# Fitting a nanobody to a face of mixed charge

How do you cover a protein surface where positive, negative and greasy side chains sit side by side? Burying a hydrocarbon patch can pay well, but burying the charge next door without a partner has a cost. That is the problem posed by our target, an Immunity protein 63 domain-containing protein from Streptomycetaceae, whose strands mix arginines and glutamates with valines and isoleucines.

Every structure and outcome here comes from computation, and none from experiment. Residues are numbered sequentially along each chain, without an antibody numbering scheme.

Here is the target: MALEVSPELREILREPFGGGEGNPGFSFREIEFIIADRKLLLVGVAKISYQGSDETWRIPLSFEEEDYRAALASSPRPALEWFAMVVRENVIEWWHTRRLEPNMPFPARRLA

And here is the starting nanobody: EVQLVESGGGLVQAGGSLRLSCVASGIDIEDDLLAWYRQPPGNERDWVATIYEEYIDYADSVKGRFTVSRDNAKNTLYLQMNSLEPEDTATYYCWDMDYSIWGQGTLVTVSS

Computed backbone of the complex, before any changes:
């Protein structure tokens, strides 16, 4: 049972998202994955554009096996797109609350 | 200026050990996601290991033989390589995800 994140998922997640109805625009500059202890840690460095201001943040997200199964190398494209949507929703939620969300093992860190 | 500088590469016989260092300057790497990659002669760059907080992951080909660590006081990332094999021959690079920077690499040659 070699657990390997789909290489395609990184490409899907690099697509910009957000930007409507009071949301900032988001784009990931870097995305890395660590699988340990039956959890997937996704660490993204995102540029966040809102009302003429740009910020860069490192955002860590953690997923349990029941959720990250969709991100594995054997998963079909629709499952990868579903997982990418979950990631994006968590990032948007974090931005609106600026708190440590349930899927965040560590606080987000502003880099610029 | 921001730099990562690898050192510790060289010629070693199969079964031997080497310790690589990656010293950062111009940035503090304490909380960054850091990784080692390697590029065998004539081949693409391959992932070796990642460290972020307490999370560490290794490529299957090096698991059990290589150990990544960091010393925040020295602003340095390490790669301890044991039980070296000829297929470990490569230029080894450190990478800092948070700043998207690479070192210039250090060559490791493992002879049979």
């Amino acid at each position: 049972m070699a657990l390997e994140v789909s290489p395609e998922l990184r490409e899907i997640l690099r697509e910009p998202f957000g930007g409507g109805e009071g949301n900032p625009g988001f784009s990931f500059r870097e995305i890395e994955f660590i699988i340990a202890d039956r959890k997937l840690l996704l660490v993204g460095v995102a540029k966040i554009s809102y009302q003429g201001s740009d910020e860069t943040w490192r955002i860590p997200l953690s997923f349990e096996e029941e959720d990250y199964r969709a991100a594995l190398a054997s998963s079909p494209r629709p499952a990868l797109e579903w997982f990418a949507m979950v990631v994006r929703e968590n990032v948007i939620e974090w931005w609106h609350t600026r708190r440590l969300e349930p899927n965040m093992p560590f606080p987000a860190r502003r880099l610029a | 200026e921001v730099q990562l500088v690898e050192s510790g590469g060289g010629l070693v016989q199969a079964g031997g050990s080497l310790r690589l260092s990656c010293v950062a300057s111009g940035i503090d790497i304490e909380d960054d996601l850091l990784a080692w990659y390697r590029q065998p002669p004539g081949n693409e760059r391959d992932w070796v290991a990642t460290i972020y907080e307490e999370y560490i992951d290794y490529a299957d080909s090096v698991k059990g033989r290589f150990t990544v660590s960091r010393d925040n006081a020295k602003n340095t990332l390490y790669l301890q390589m044991n039980s070296l094999e000829p297929e470990d021959t490569a230029t080894y690079y450190c990478w800092d995800m948070d700043y998207s920077i690479w070192g210039q690499g250090t060559l490791v040659t493992v002879s049979s």

The model cannot place this starting binder on the target with confidence. Each round mutates the best design so far and is compared with it.

## Round 1: M97Y

We begin in the binder's CDR3, trading flexible M97 for a tyrosine. With no reliable pose, we cannot say what the methionine touches. The mutant is less likely to bind, by the model. Its placement is uncertain too, so contacts offer no explanation, and we keep the starting design.

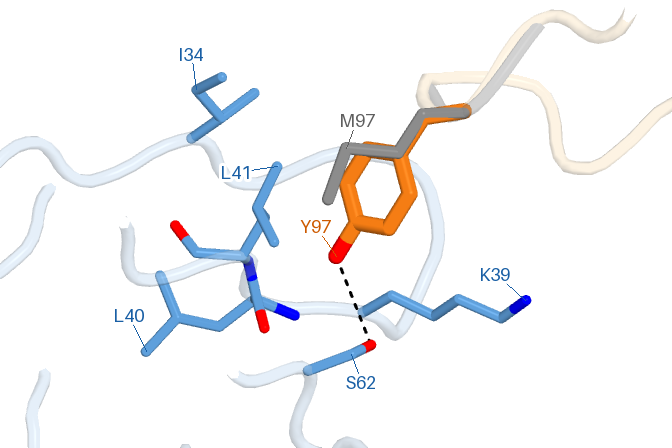
M97Y near target I34, K39, L40 and L41, with the old binder laid onto the new pose, the old side chain gray, the new one orange and target residues blue. These views use one predicted model apiece and draw its polar contacts as dashes; the text counts only contacts that most of the models share.

## Round 2: D31F

Now to CDR1, where binder D31, also without dependable contacts, becomes phenylalanine. This is a large predicted gain, and we carry it forward.

The complex now has a confident pose, with the backbone of F31 hydrogen-bonded to target R58. An aspartate has the same backbone, so that bond alone explains little. Perhaps a nonpolar side chain helps this very acidic loop settle against the target.

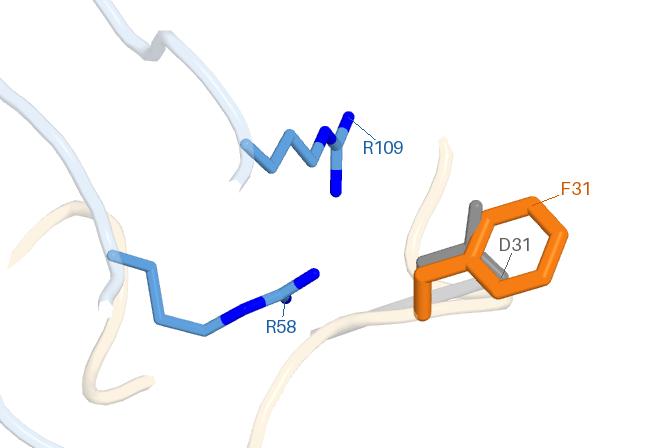
D31F with target R58 and R109.

## Round 3: D98Y

Binder D98, in CDR3, becomes tyrosine. The aspartate forms salt bridges with target R58 and R109, lies against R58 and L111, and makes a backbone hydrogen bond to R29.

The mutant is predicted to bind far more weakly, and we drop it. It has no dependable pose, plausibly because a bulky neutral ring cannot balance the arginines' charge.

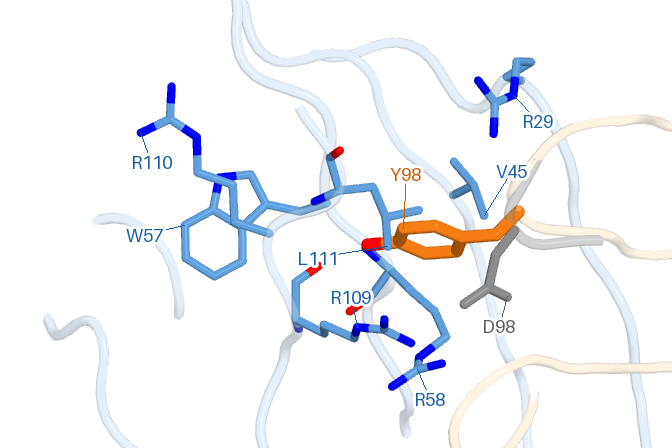
D98Y laid onto the earlier pose, with target R29, R58, R109 and L111.

## Round 4: D98Q

Suppose the same aspartate, with its bridges to target R58 and R109, becomes glutamine. The result is a large predicted loss, so D98 stays.

Again the model cannot settle on a pose. Glutamine is slimmer than tyrosine and can hydrogen-bond, which suggests that the missing ingredient in both cases is negative charge.

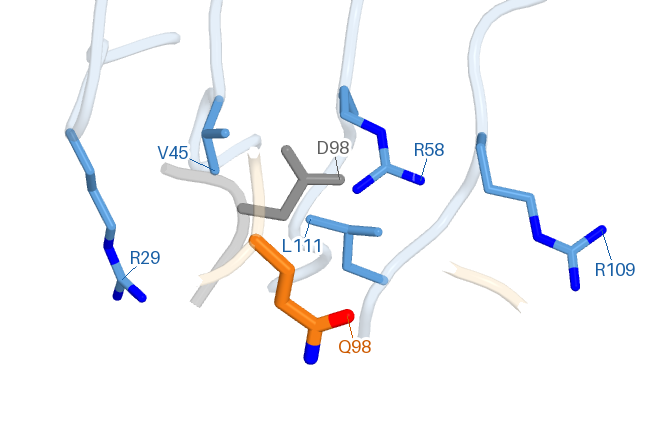
D98Q with target R29, V45, R58, R109 and L111.

## Round 5: D32S and Y52S

Here binder D32 in CDR1 and Y52 in CDR2 both become serine. The aspartate pairs with target R109, while the tyrosine spreads across target L41, V43, R58, P60 and F106.

We expect a much weaker binder, and keep neither mutation. No reliable pose remains. Losing the salt bridge, the hydrophobic cover or both could be responsible.

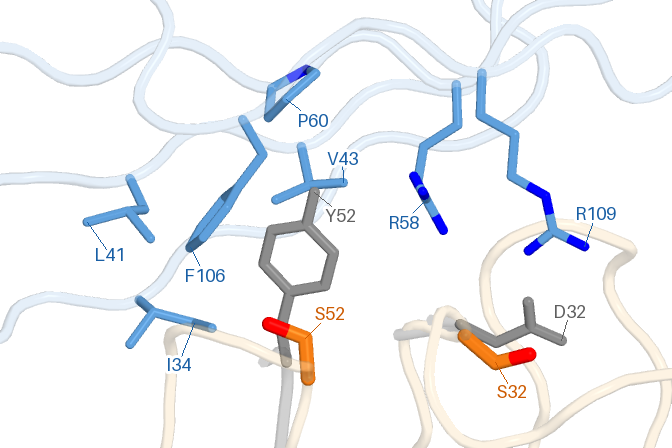
D32S and Y52S laid onto the earlier pose, with target L41, V43, R58, F106 and R109.

## Round 6: Y52V and Y58M

This time Y52, with that same broad footprint, becomes valine. Binder Y58, a CDR2 residue with no lasting target contact, becomes methionine. The pair is predicted to bind more tightly, and both join the best design so far.

V52 touches target I34 and F106, while M58 makes no consistent contact. Binder Y55 trades target I34 for P105, and binder D57 reaches target I34 and I35. A smaller hydrophobe may let the loop reseat itself, though we cannot credit either mutation alone.

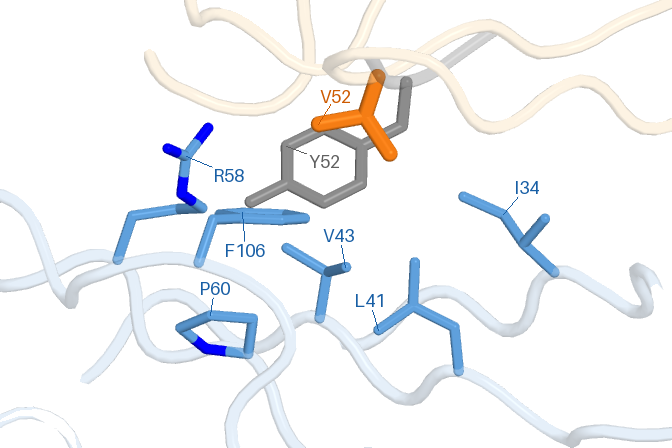
Y52V with target I34, L41, V43, R58, P60 and F106.

## Round 7: D57A

Staying in CDR2, we shorten binder D57 to alanine. The aspartate rests against target I34 and I35 and hydrogen-bonds to the backbone of I35. Predicted binding is about the same, and we retain D57.

A57 touches only I34. Elsewhere, binder E53 gains a salt bridge to target R58, and binder M97 loses a backbone bond to target R29. Either the aspartate's hydrogen bond is worth little, or the shifts offset its loss.

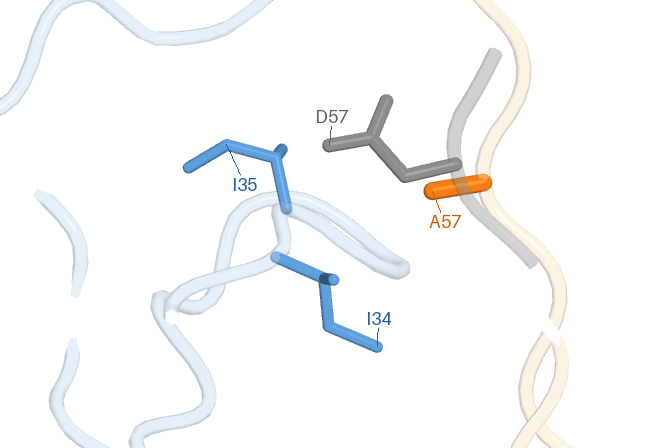
D57A with target I34 and I35.

## Round 8: M97L

Binder M97 now has a defined seat against target E30, E32, V43, V45 and R58, with a backbone bond to R29. We replace it with leucine. By the model, the mutant is about as likely to bind, so methionine stays.

L97 keeps E30, E32 and V45 but lets the others go. A nonpolar, nonaromatic chain of similar size seems to be enough.

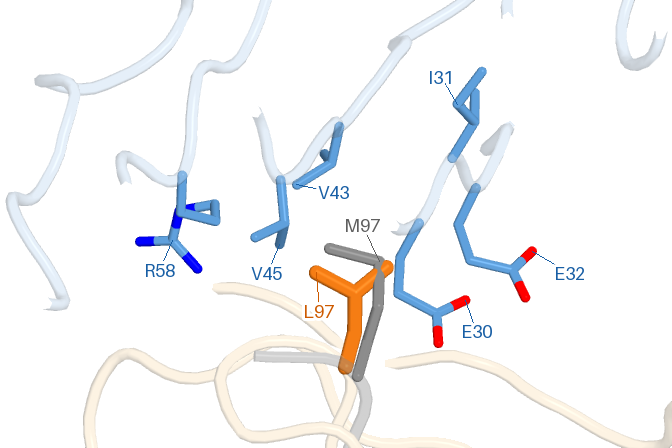
M97L with target E30, E32, V43, V45 and R58.

## Round 9: F31Y and L33I

In CDR1, binder F31 gains a hydroxyl and L33 becomes its isomer, isoleucine. F31 leans on target R109 and bonds through its backbone to R58; L33 touches target E32 and V43.

The predicted loss is large, and both mutations are discarded. The model no longer places the binder confidently. The hydroxyl may be poorly accommodated, or isoleucine's branch may crowd the backbone; this round cannot tell us which.

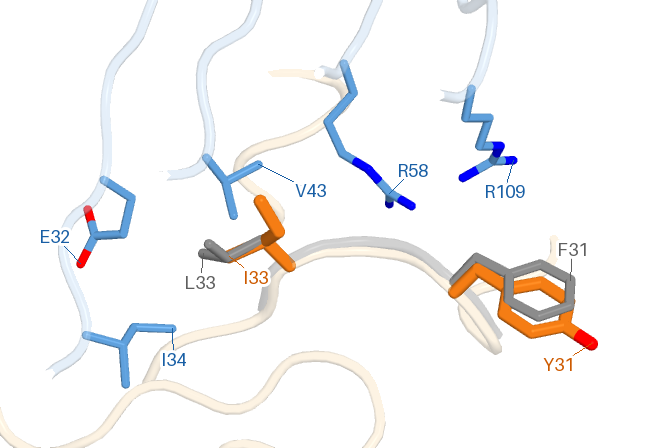
F31Y and L33I with target E32, V43, R58 and R109.

## Round 10: M97N

We return to binder M97, lying across the target's E30, E32, V43, V45 and R58, and try asparagine. This design is expected to be a weaker binder and is set aside.

N97 touches only E32. A short polar amide probably cannot cover the valines as methionine does, or even as leucine partly does.

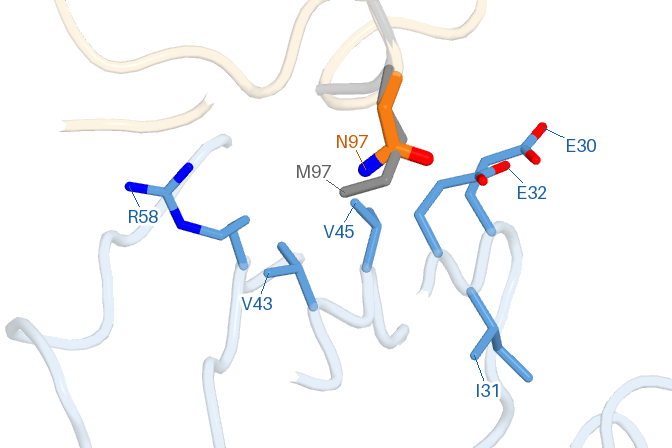
M97N with target E30, E32, V43, V45 and R58.

## Round 11: F31L

Next, binder F31, beside target R109 and backbone-bonded to R58, becomes leucine. The prediction hardly moves, and we continue with F31.

L31 preserves the backbone bond but gives up R109. The ring therefore looks dispensable, which fits the idea that the earlier predicted gain came from replacing an acid with a hydrophobe.

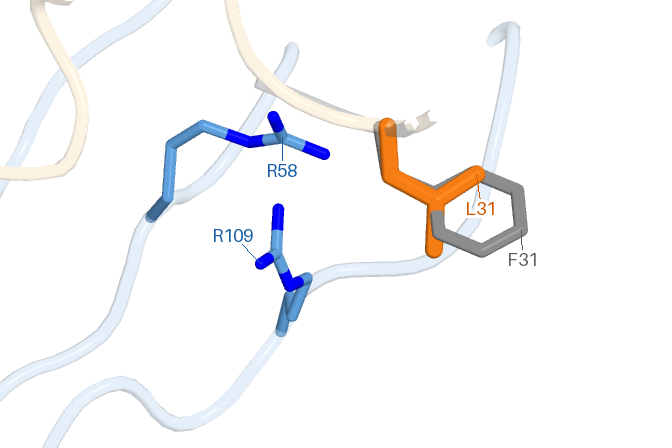
F31L with target R58 and R109.

## Round 12: Y55T

Binder Y55, in CDR2, covers a hydrophobic patch of target L41, P105 and F106. We change it to threonine. The mutant is much less likely to bind, by the model, so tyrosine remains.

T55 only grazes F106. Binder V52 also loses target I34, and new framework contacts, including binder K63 with target D37, do not make up the difference. Threonine is probably too small for this patch.

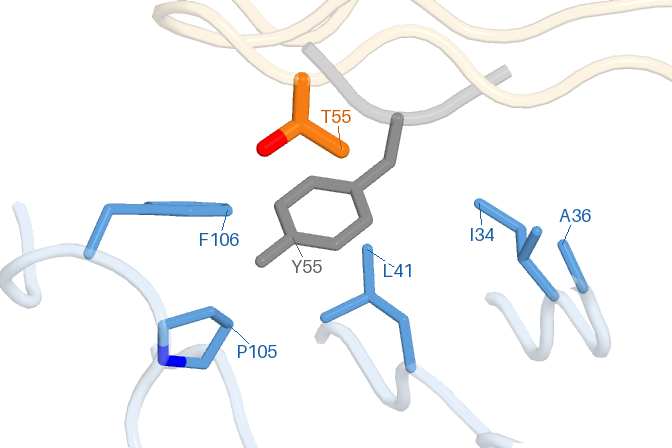
Y55T with target I34, A36, L41, P105 and F106.

## Round 13: D57I and Y99H

Binder D57, which touches target I34 and I35 and bonds to the I35 backbone, becomes isoleucine. In CDR3, Y99, which just brushes target R29 and R109, becomes histidine. Together they give a predicted gain, and we adopt both.

I57 sits against target A36, and H99 has no persistent contact. In the binder's framework, Y37 gains a hydrogen bond to target E32 and W47 meets target I34. Binder D32 loses its bridge to target R109, so that pairing appears optional. A larger hydrophobe at 57 may suit this nonpolar stretch, but the mutations' effects cannot be separated.

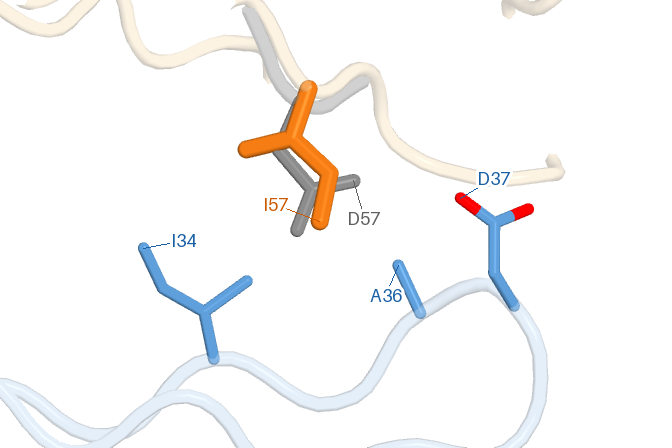
D57I with target I34, A36 and D37, the old binder laid onto the new pose.

## Round 14: E54D

Binder E54, in CDR2, has no regular partner on the target, and we shorten it to aspartate. There is no appreciable predicted gain or loss, so E54 stays. D54 also stays clear of the target, and with the charge preserved, the interface likely feels little difference.

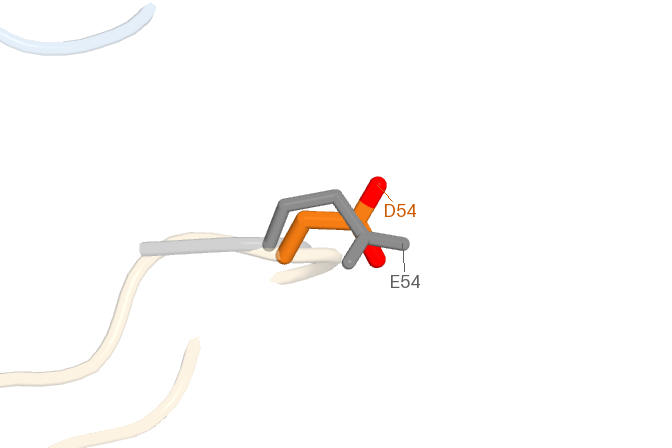
E54D, with no target residue close enough to be drawn.

## Round 15: Y55W and D98S

Binder Y55, over target L41, P105 and F106, grows to tryptophan. Binder D98 becomes serine; in this design the aspartate bridges to target R58, touches L111 and bonds through its backbone to R29.

The combination is predicted to bind much more weakly and is not kept. W55 covers the same patch, whereas S98 scarcely reaches target V45 and L111. Binder E53 picks up a bridge to R58, without rescuing the design. Our other mutations at 98 make serine the likelier culprit, although tryptophan is not tested alone.

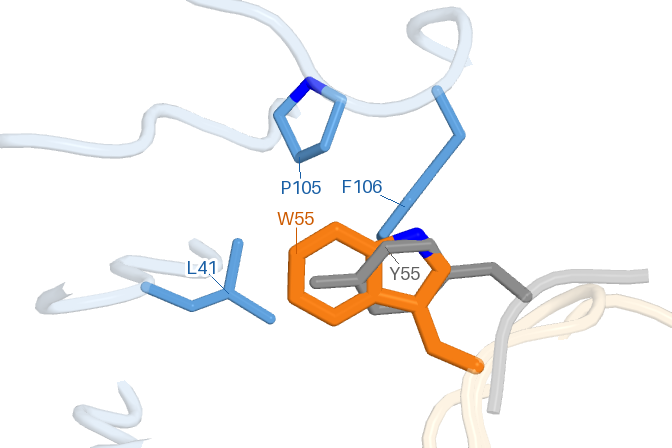
Y55W with target L41, P105 and F106.

## Round 16: M97H

Binder M97, now against target E30, V43, G44, V45 and R58, becomes histidine. The model points to a far weaker binder, and we keep methionine.

H97 touches only R58, and binder W95 loses target E30. A rigid, polar ring probably fits poorly over the valines, consistent with how asparagine and tyrosine fare here.

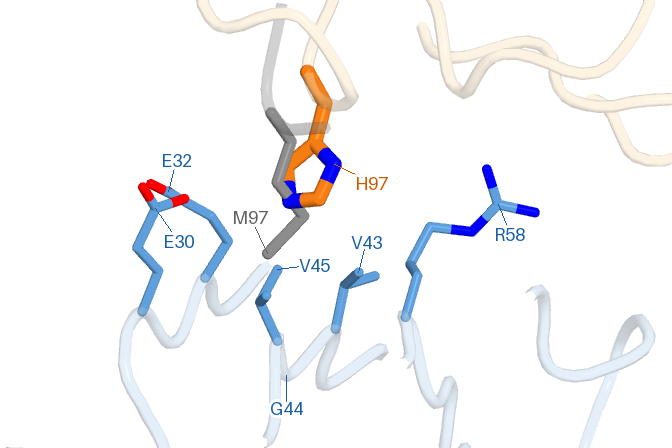
M97H with target E30, E32, V43, G44, V45 and R58.

## What this target asks of a binder

The best design overall comes from round 13 and carries D31F, Y52V, D57I, Y58M and Y99H. It has a confident pose and is predicted to bind far more tightly than the start.

Its sequence is: EVQLVESGGGLVQAGGSLRLSCVASGIDIEFDLLAWYRQPPGNERDWVATIVEEYIIMADSVKGRFTVSRDNAKNTLYLQMNSLEPEDTATYYCWDMDHSIWGQGTLVTVSS

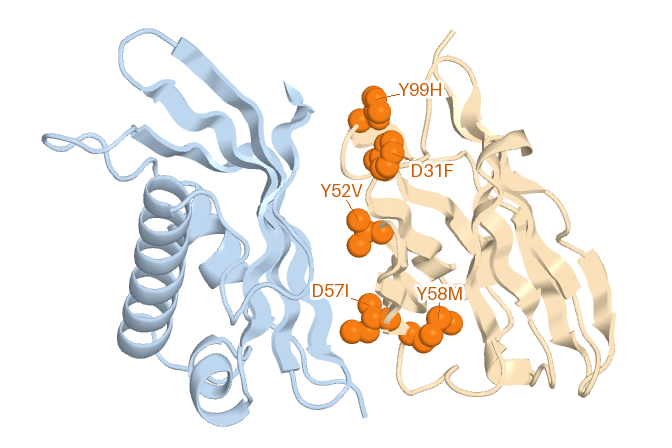
The final complex, with the target pale blue, the binder pale orange and side chains that differ from the start as orange spheres.

The predictions favor a binder that answers charge and grease separately. In CDR3, they favor aspartate at 98, facing target R58, and methionine or leucine at 97, over the target's valines. In CDR2, they favor a large aromatic at 55 to cover target L41, P105 and F106. Valine at 52 and isoleucine at 57 suit the neighboring nonpolar surface, though each arrives with a second mutation. In CDR1, they favor phenylalanine or leucine at 31, with L33 retained against target V43 and R58.

The modelled interface also draws on binder W95 against target E30 and E32, and on the framework: Y37 with target E32, W47 with target I34 and A36, and K63 with target D37. None of these is tested by mutation, nor is binder D60, whose charge lies close to the like charge of target D37.

The predictions argue against neutral replacements at binder position 98, polar or aromatic side chains at 97, a small residue at 55 and the original aspartate at 31. They also disfavor the pairs D32S with Y52S and F31Y with L33I, a reminder that even conservative-looking mutations can unsettle a modelled interface.